Mutations at the interface of a nanobody with beta-barrel assembly-enhancing protease

The target is beta-barrel assembly-enhancing protease, possibly a single domain of it, with this sequence: MSGDEFRTPEERGEHVYELLERGRALLAAGDFMAAQVPLERARRLEPDKSSIREALGRAYFRSGRFEEAREEFAAVVERYPVDDYAHYCLGRAAEKTGRHLEARRHAALAACMRPDRADYRAFLERLRAS

The starting binder is a nanobody (VHH) of 116 residues: EVQLVESGGGLVQAGGSLGLSCSASGLISGIYDTGWYRQAPGKQREFVARISFRDSIYYADTVKGRFTISRDNAKNTVYLQMNSLKPEDTAVYYCSSSDWLDPNYWGQGTLVTVSS

Backbone model:
Amino acid sequence: MSGDEFRTPEERGEHVYELLERGRALLAAGDFMAAQVPLERARRLEPDKSSIREALGRAYFRSGRFEEAREEFAAVVERYPVDDYAHYCLGRAAEKTGRHLEARRHAALAACMRPDRADYRAFLERLRAS
Amino acid sequence: EVQLVESGGGLVQAGGSLGLSCSASGLISGIYDTGWYRQAPGKQREFVARISFRDSIYYADTVKGRFTISRDNAKNTVYLQMNSLKPEDTAVYYCSSSDWLDPNYWGQGTLVTVSS
């Protein structure tokens, strides 16, 4: 699909939605490498759409591409700095890439935003113990 | 750790209905996506349905329109309502849960047999 040219913005938006949903279905099926293909195409068409970035970050993380995952989650956090789950995901990717101060910072933010989430607290405690 | 327990399996005639449930216990605060997979004898485990914590729902093409997934957050339970059952739906059904970033937790499975 090298010809991503569209007659209208609405036609492009419909195609991006189809790509995103294809990627999400592949993620749901556990096909993390395969999910990257439609998601990377969707990102090329709408680079600032945080739902695409989140899905792609998940695909990268689950396939061991932690630097790429971190970049995607960082983009979500930059756009939506009060998204507690995006902070948690960014913290997890930062940990995997050896960025310990970044990991603690974002883990702490997630835990602060959602103190009812024991998994956020457990992650933060693990980082502080290491 | 999260422990997942499936229930509701059994024998049902073709065209019938059956409801499965998946209850979570242990460190359950990290349940984001919960789904159902199935494995028929001699076949690979296959995706059936998934519900995210943001309530996005996904189905395999083979079950769309017949199966419905839902969640009761107060009970930490996910349900799979199976209608218009066919003999090819016969399988062990597994509940699986994930925080999107870690490998899935799996239940022990519950057998569904659909007689022709």

Residues are numbered sequentially along each chain, without an antibody numbering scheme. All structures and outcomes below are computed from a structural model, so they are plausible predictions that no experiment has checked.

The site is mostly helical. One part presents the small side chains of target A28 and A29, beside R24. Another combines target F61, F73, Y85, Y88 and C89 with the basic R58, R62 and R92 and the acidic E54 and D83. Target R117 and D119 lie at the margin.

In the starting model, the binder covers the alanine patch with framework residues Y37 and F47 and CDR2 residues R50 and Y58. Its CDR3, from D99 to D102, meets the aromatic and basic region, joined by D33 of CDR1 and by F53 and R54 of CDR2. Each variant is made from the best design so far, called the current lead, and is compared with it.

1. L101V shortens a CDR3 leucine that rests against target F61, F73, C89 and R92. The mutation is expected to hurt severely, and the starting design remains the current lead. The model cannot place the variant reliably, so its contacts are unknown. Valine is also hydrophobic, but it branches closer to the backbone and probably fails to reach as far into this aromatic pocket.

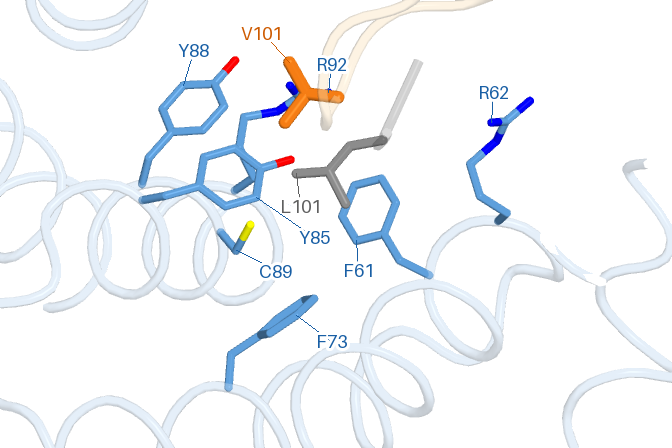
L101V is laid onto the earlier design's pose near target F61, F73, C89 and R92, with the old side chain in gray, the new one in orange and target residues in blue. Dashes in these pictures mark polar contacts in a single prediction; the text goes by what most predictions agree on, which may be fewer bonds.

2. D33W puts tryptophan in CDR1, replacing an aspartate that forms a salt bridge with target R58. This is expected to hurt a great deal and is not kept. No dependable binding geometry emerges. The mutation removes a charge pair and introduces a large ring system at once, so crowding may matter as much as the missing salt bridge, or more.

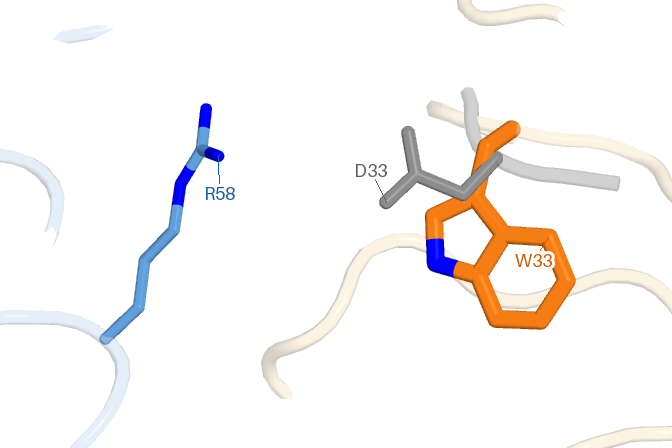
D33W is shown with target R58.

3. S29D and Y32Q in CDR1 come together with S98P in CDR3. All the original residues make only glancing contact: S29 with target R117 and A118, Y32 with R117 and D119, and S98 with R62. The combination is expected to hurt, leaving the current lead unchanged. Its position on the target is uncertain. Proline could distort the backbone leading into the contact residues of CDR3, but its effect cannot be separated from those of the other mutations.

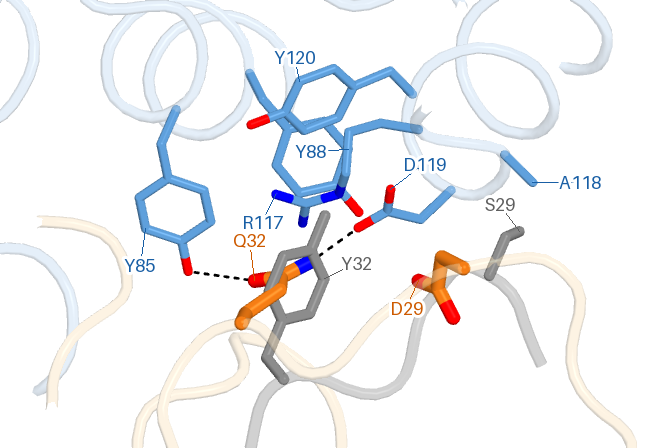
S29D and Y32Q are shown with target Y85, Y88, R117, A118, D119 and Y120.

4. Y32R in CDR1 accompanies D102G and P103K in CDR3. Binder D102 forms a salt bridge with target R92 and a backbone hydrogen bond with R62, while Y32 brushes R117 and D119 and P103 brushes R62. Together the mutations are expected to hurt badly, and none is carried forward. The model settles on no trustworthy complex. Removing an acid while adding basic side chains plausibly sets up repulsion with this arginine-rich surface, although no single mutation can be blamed.

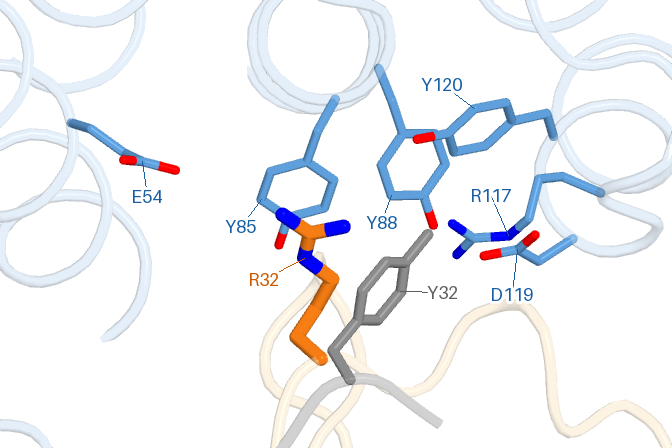
Y32R is laid onto the earlier design's pose, with target residues including Y85, R117 and D119.

5. L101D places a carboxylate where the CDR3 leucine meets target F61, F73, C89 and R92. The change is expected to hurt greatly, so leucine stays. There is no reliable arrangement from which to read new contacts. Although target R92 is nearby, the cost of stripping water from an aspartate among phenylalanine rings probably outweighs any charge pairing.

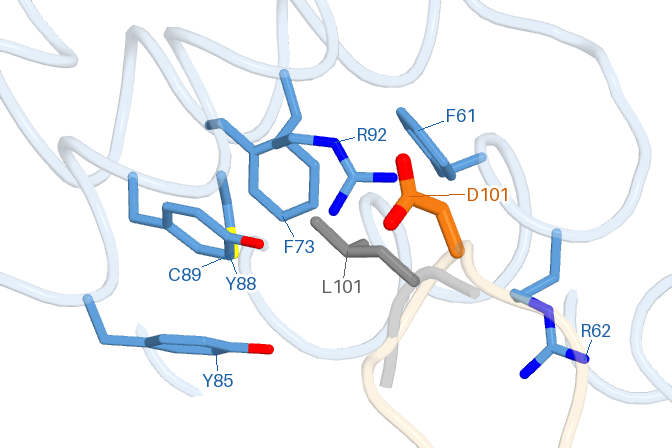
L101D is superimposed on the earlier design's pose beside target F61, F73, C89 and R92.

6. G30A adds a methyl group to a CDR1 glycine that has no persistent contact with the target. It is expected to hurt, and glycine is retained. The variant's placement is doubtful, and contacts do not explain the result. The loop may need a backbone conformation that glycine adopts more easily than alanine.

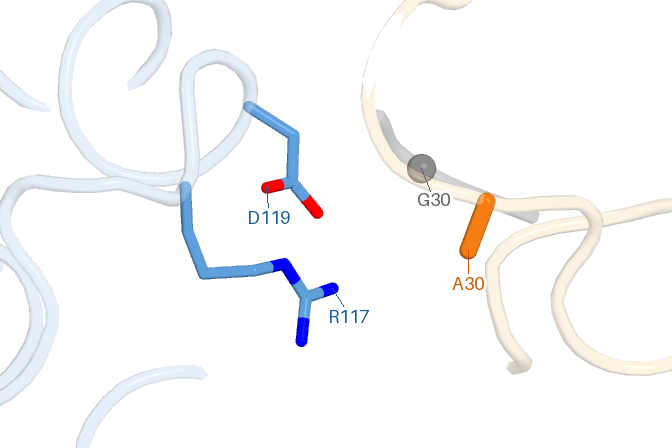
G30A is laid onto the earlier design's pose with target R117 and D119.

7. S29R and Y32M in CDR1 are combined with L101W in CDR3. Binder S29 and Y32 only graze the region around target R117, whereas L101 occupies the pocket at F61, F73, C89 and R92. This variant is expected to hurt severely and is set aside. The model gives it no convincing orientation. Tryptophan may be too large for the pocket, which would fit a preference for leucine's size and shape, but the CDR1 mutations could also contribute.

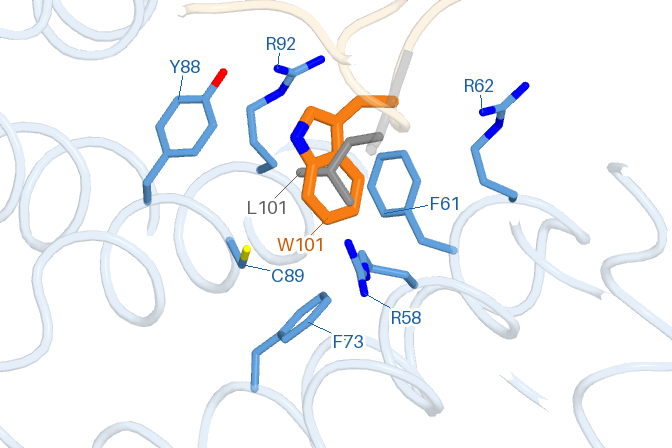
L101W is shown among target residues including F61, F73, C89 and R92.

8. R54H replaces a CDR2 arginine that forms a salt bridge with target D83. Histidine is expected to hurt here, and the starting design is still the current lead. The new contacts cannot be assigned with confidence. Being shorter and mostly uncharged at neutral pH, histidine is probably a poorer partner for an acidic group on the target.

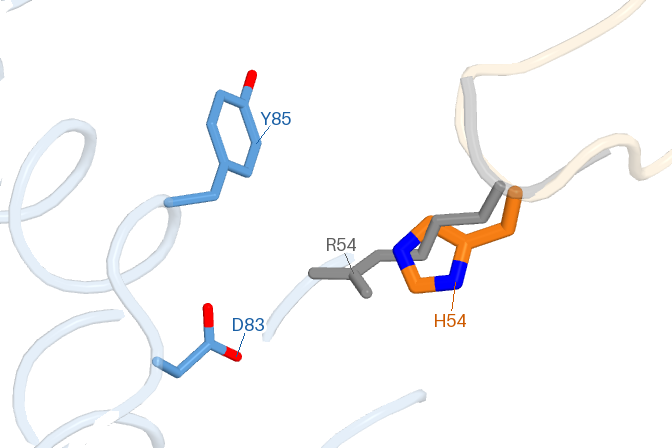
R54H is superimposed on the earlier design's pose with target D83 and Y85.

9. R50V exchanges a CDR2 arginine that lies against target A28 for a compact hydrophobic residue. The mutation is expected to help, and this variant becomes the current lead. V50 keeps the contact with A28. Elsewhere, binder F53 leaves target Y85, binder R54 loses its salt bridge with D83, and binder D99 loses its backbone hydrogen bond with Y85. A likely reason for the gain despite these losses is that valine suits the nonpolar alanine patch better than a long, charged side chain, particularly with target R24 close by.

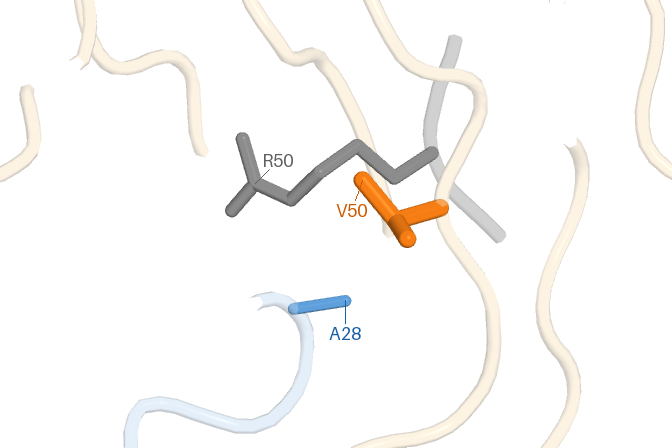
R50V is shown with target A28.

10. W100I alters a CDR3 tryptophan that lies against target E54, R58 and Y85 and makes backbone hydrogen bonds with R58 and R62. Little change is expected, and the current lead keeps tryptophan. I100 still touches R58 and Y85 and preserves the backbone bond with R62, but gives up the E54 contact and the backbone bond with R58. In this background, the full indole ring appears dispensable.

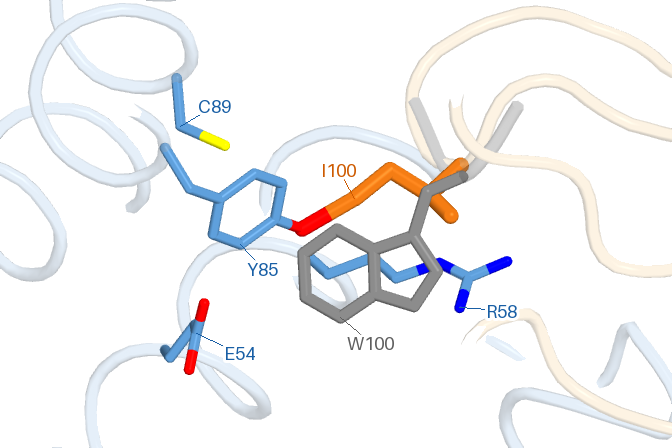
W100I is shown with target E54, R58, Y85 and C89.

11. N104D turns a CDR3 amide in light contact with target R62 into an acid. The mutation is expected to hurt and is dropped. D104 forms a salt bridge with R62, the contacts lost in variant 9 return, and binder D99 is no longer close to the like charge of target D119. However, binder Y58 loses contact with target A25 and A28. The new charge pair may shift the binder at the expense of its fit on the alanine patch.

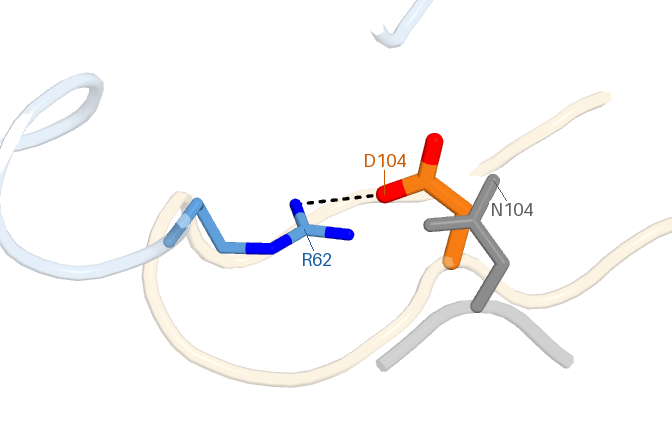
N104D is shown with target R62.

12. D55G removes the side chain of a CDR2 aspartate that has no lasting contact with the target. The expected effect is neutral, so the current lead stands. G55 also stays clear of the target, which suggests that this side chain contributes little to recognition.

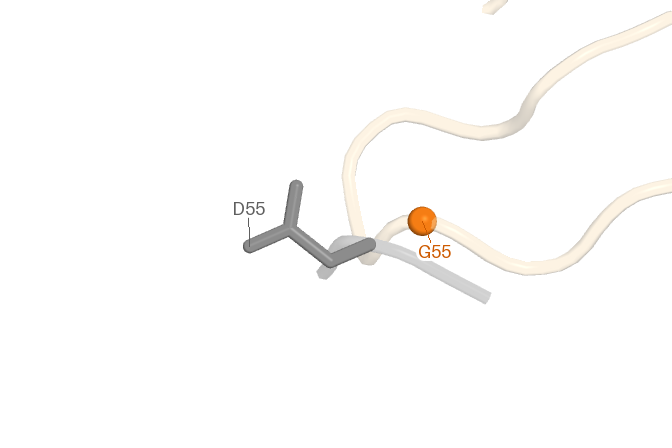
D55G is shown with no target residue close enough to be drawn.

13. W100N puts a small polar residue in place of the CDR3 tryptophan that contacts target E54, R58 and Y85 and has backbone hydrogen bonds with R58 and R62. It is expected neither to help nor to hurt, and is not adopted. N100 touches R58 and hydrogen-bonds to it. Binder I31 now meets target D119, binder F53 meets Y85, and binder D99 hydrogen-bonds to Y88 while leaving the vicinity of D119. These adjustments may compensate for the lost ring.

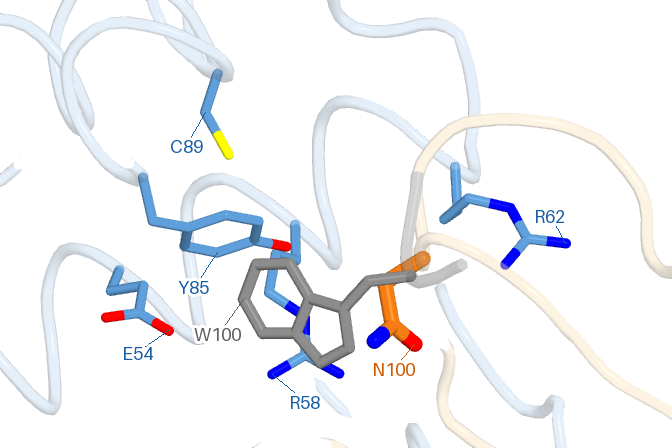
W100N is shown with target E54, R58, R62, Y85 and C89.

14. Y32N in CDR1, S52D in CDR2 and W100I in CDR3 are made together. In the current lead, neither Y32 nor S52 consistently touches the target, while W100 contacts target E54, R58, R62 and Y85. The set is expected to help, and all three mutations enter the current lead. N32 and D52 make no persistent contacts, and I100 lies against R58 and Y85 with a backbone hydrogen bond to R62. Binder F53 gains contact with target R58 and Y85, and binder D99 is no longer near target D119. On the other hand, binder D33 loses its salt bridge with R58, and binder R54 approaches the like charge of target R24. Because W100I alone is neutral, the benefit probably requires one or both of its companions, perhaps through a change in loop shape.

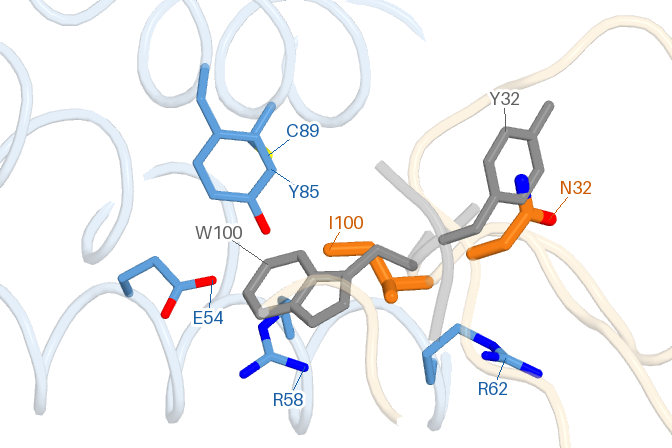
W100I and Y32N are shown with target E54, R58, R62, Y85 and C89.

15. D99G removes a CDR3 side chain that by now only skims target R62, Y88 and R92. Glycine is expected to help, and the variant takes over as the current lead. G99 has no stable contact of its own, but its neighbor I100 gains contact with target Y88 and a backbone hydrogen bond with R92. Binder F47 also gains contact with target A28, while binder I31, F53 and R54 lose their contacts with Y85, R58 and R24, respectively. The backbone freedom of glycine may let CDR3 sit more closely against the target.

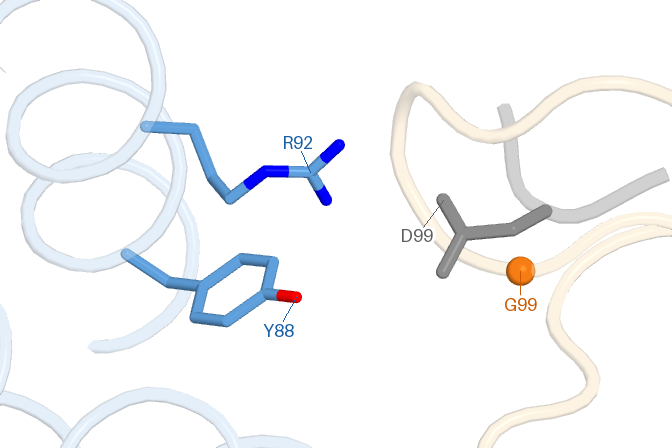
D99G is shown with target Y88 and R92.

16. S29L replaces a CDR1 serine that lightly touches target R117, A118 and D119. This mutation is expected to help and joins the current lead. L29 itself makes no sustained contact. Instead, binder I31 comes to rest against target R117, binder L101 gains a backbone hydrogen bond with R92, and binder N104 hydrogen-bonds to R62. The benefit is probably indirect, with leucine favoring a loop arrangement that positions other residues better.

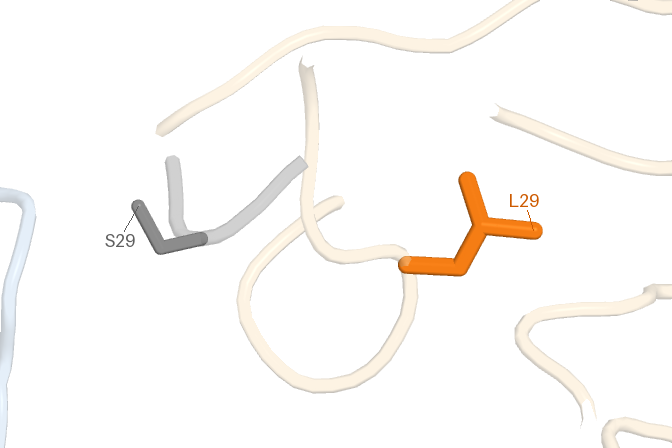
S29L is shown with the old binder laid onto the new pose and no target residue close enough to be drawn.

17. N104D is made again, this time where the CDR3 asparagine hydrogen-bonds to target R62. Aspartate is expected to hurt, so asparagine remains. D104 forms a salt bridge with R62 and nothing else is gained or lost, so the contacts do not explain the result. The shift of binder Y58 in variant 11 therefore cannot account for both outcomes. A possible common cause is that desolvating the carboxylate costs more than the salt bridge returns.

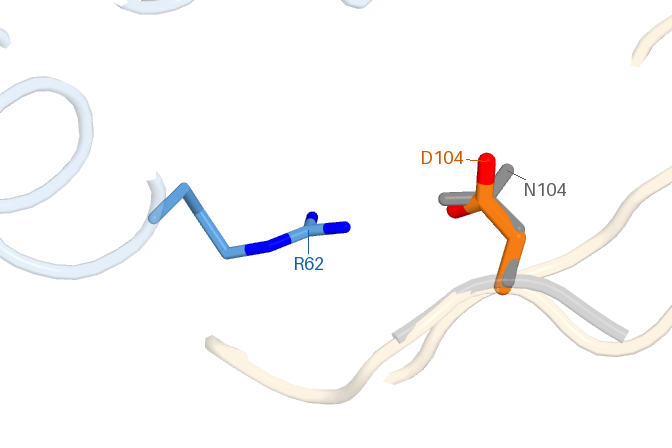
N104D is shown beside target R62.

18. I100W restores the original CDR3 tryptophan, replacing an isoleucine that contacts target Y85 and Y88 and makes a backbone hydrogen bond with R92. The reversion is expected to hurt, and isoleucine is kept. W100 lies against E54, R58 and Y85 with a backbone bond to R58, and binder D33 recovers its salt bridge with R58. However, position 100 no longer engages Y88 or R92. The two residues are about equivalent in variant 10, so the intervening mutations seem to have created a loop arrangement that suits isoleucine better.

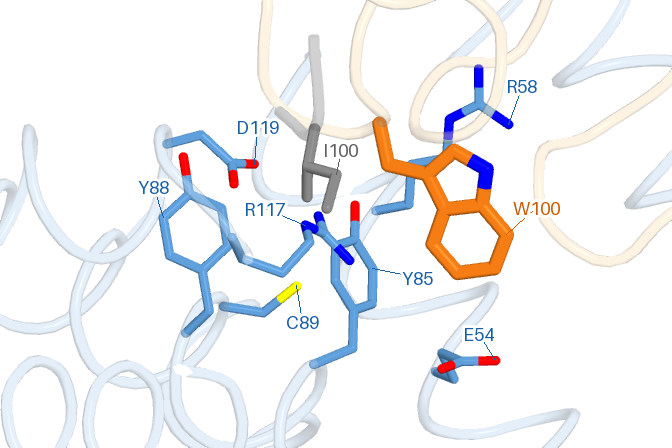
I100W is shown with target residues including E54, R58, Y85 and Y88.

The best design overall is variant 16, which carries S29L, Y32N, R50V, S52D, D99G and W100I. It is predicted to be far better than the starting design, and its interface is modelled with confidence.

Its sequence is: EVQLVESGGGLVQAGGSLGLSCSASGLILGINDTGWYRQAPGKQREFVAVIDFRDSIYYADTVKGRFTISRDNAKNTVYLQMNSLKPEDTAVYYCSSSGILDPNYWGQGTLVTVSS

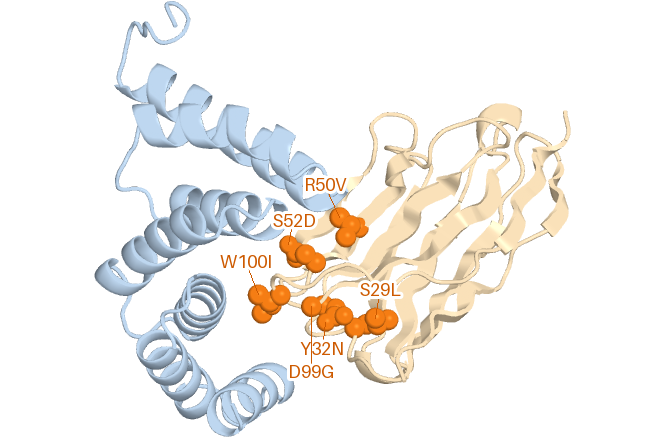
The whole final complex is shown with the target in pale blue, the binder in pale orange and the side chains that differ from the start as orange spheres.

The predictions favor a binder that fits both the aromatic pocket and the alanine patch. At binder position 101 they favor leucine, set against target R58, F61, F73, C89 and R92. Valine and aspartate there are expected to hurt greatly, as is a combination that includes tryptophan. Over target A28 and A29 they favor a compact, nonpolar V50, accompanied by the aromatic F47 and Y58 and by Y37, which hydrogen-bonds to the backbone of A29.

Around the pocket, the favored CDR3 has a flexible G99, an I100 that meets target Y85 and Y88, an acidic D102 paired with R92, and a neutral N104 hydrogen-bonded to R62. In CDR2, F53 rests on target Y85 and R54 pairs with target E54. In CDR1, I31 meets target R117 and D119, while L29 and G30 appear to matter through loop shape.

The predictions argue against tryptophan at binder position 33, histidine at 54, aspartate at 104, and a return to tryptophan at 100 once the surrounding loops have changed. They also disfavor adding positive charge while removing D102. An extra salt bridge to one of the target's arginines is no assurance of improvement, and the modelled gains seem to come instead from nonpolar fit and well-placed loops.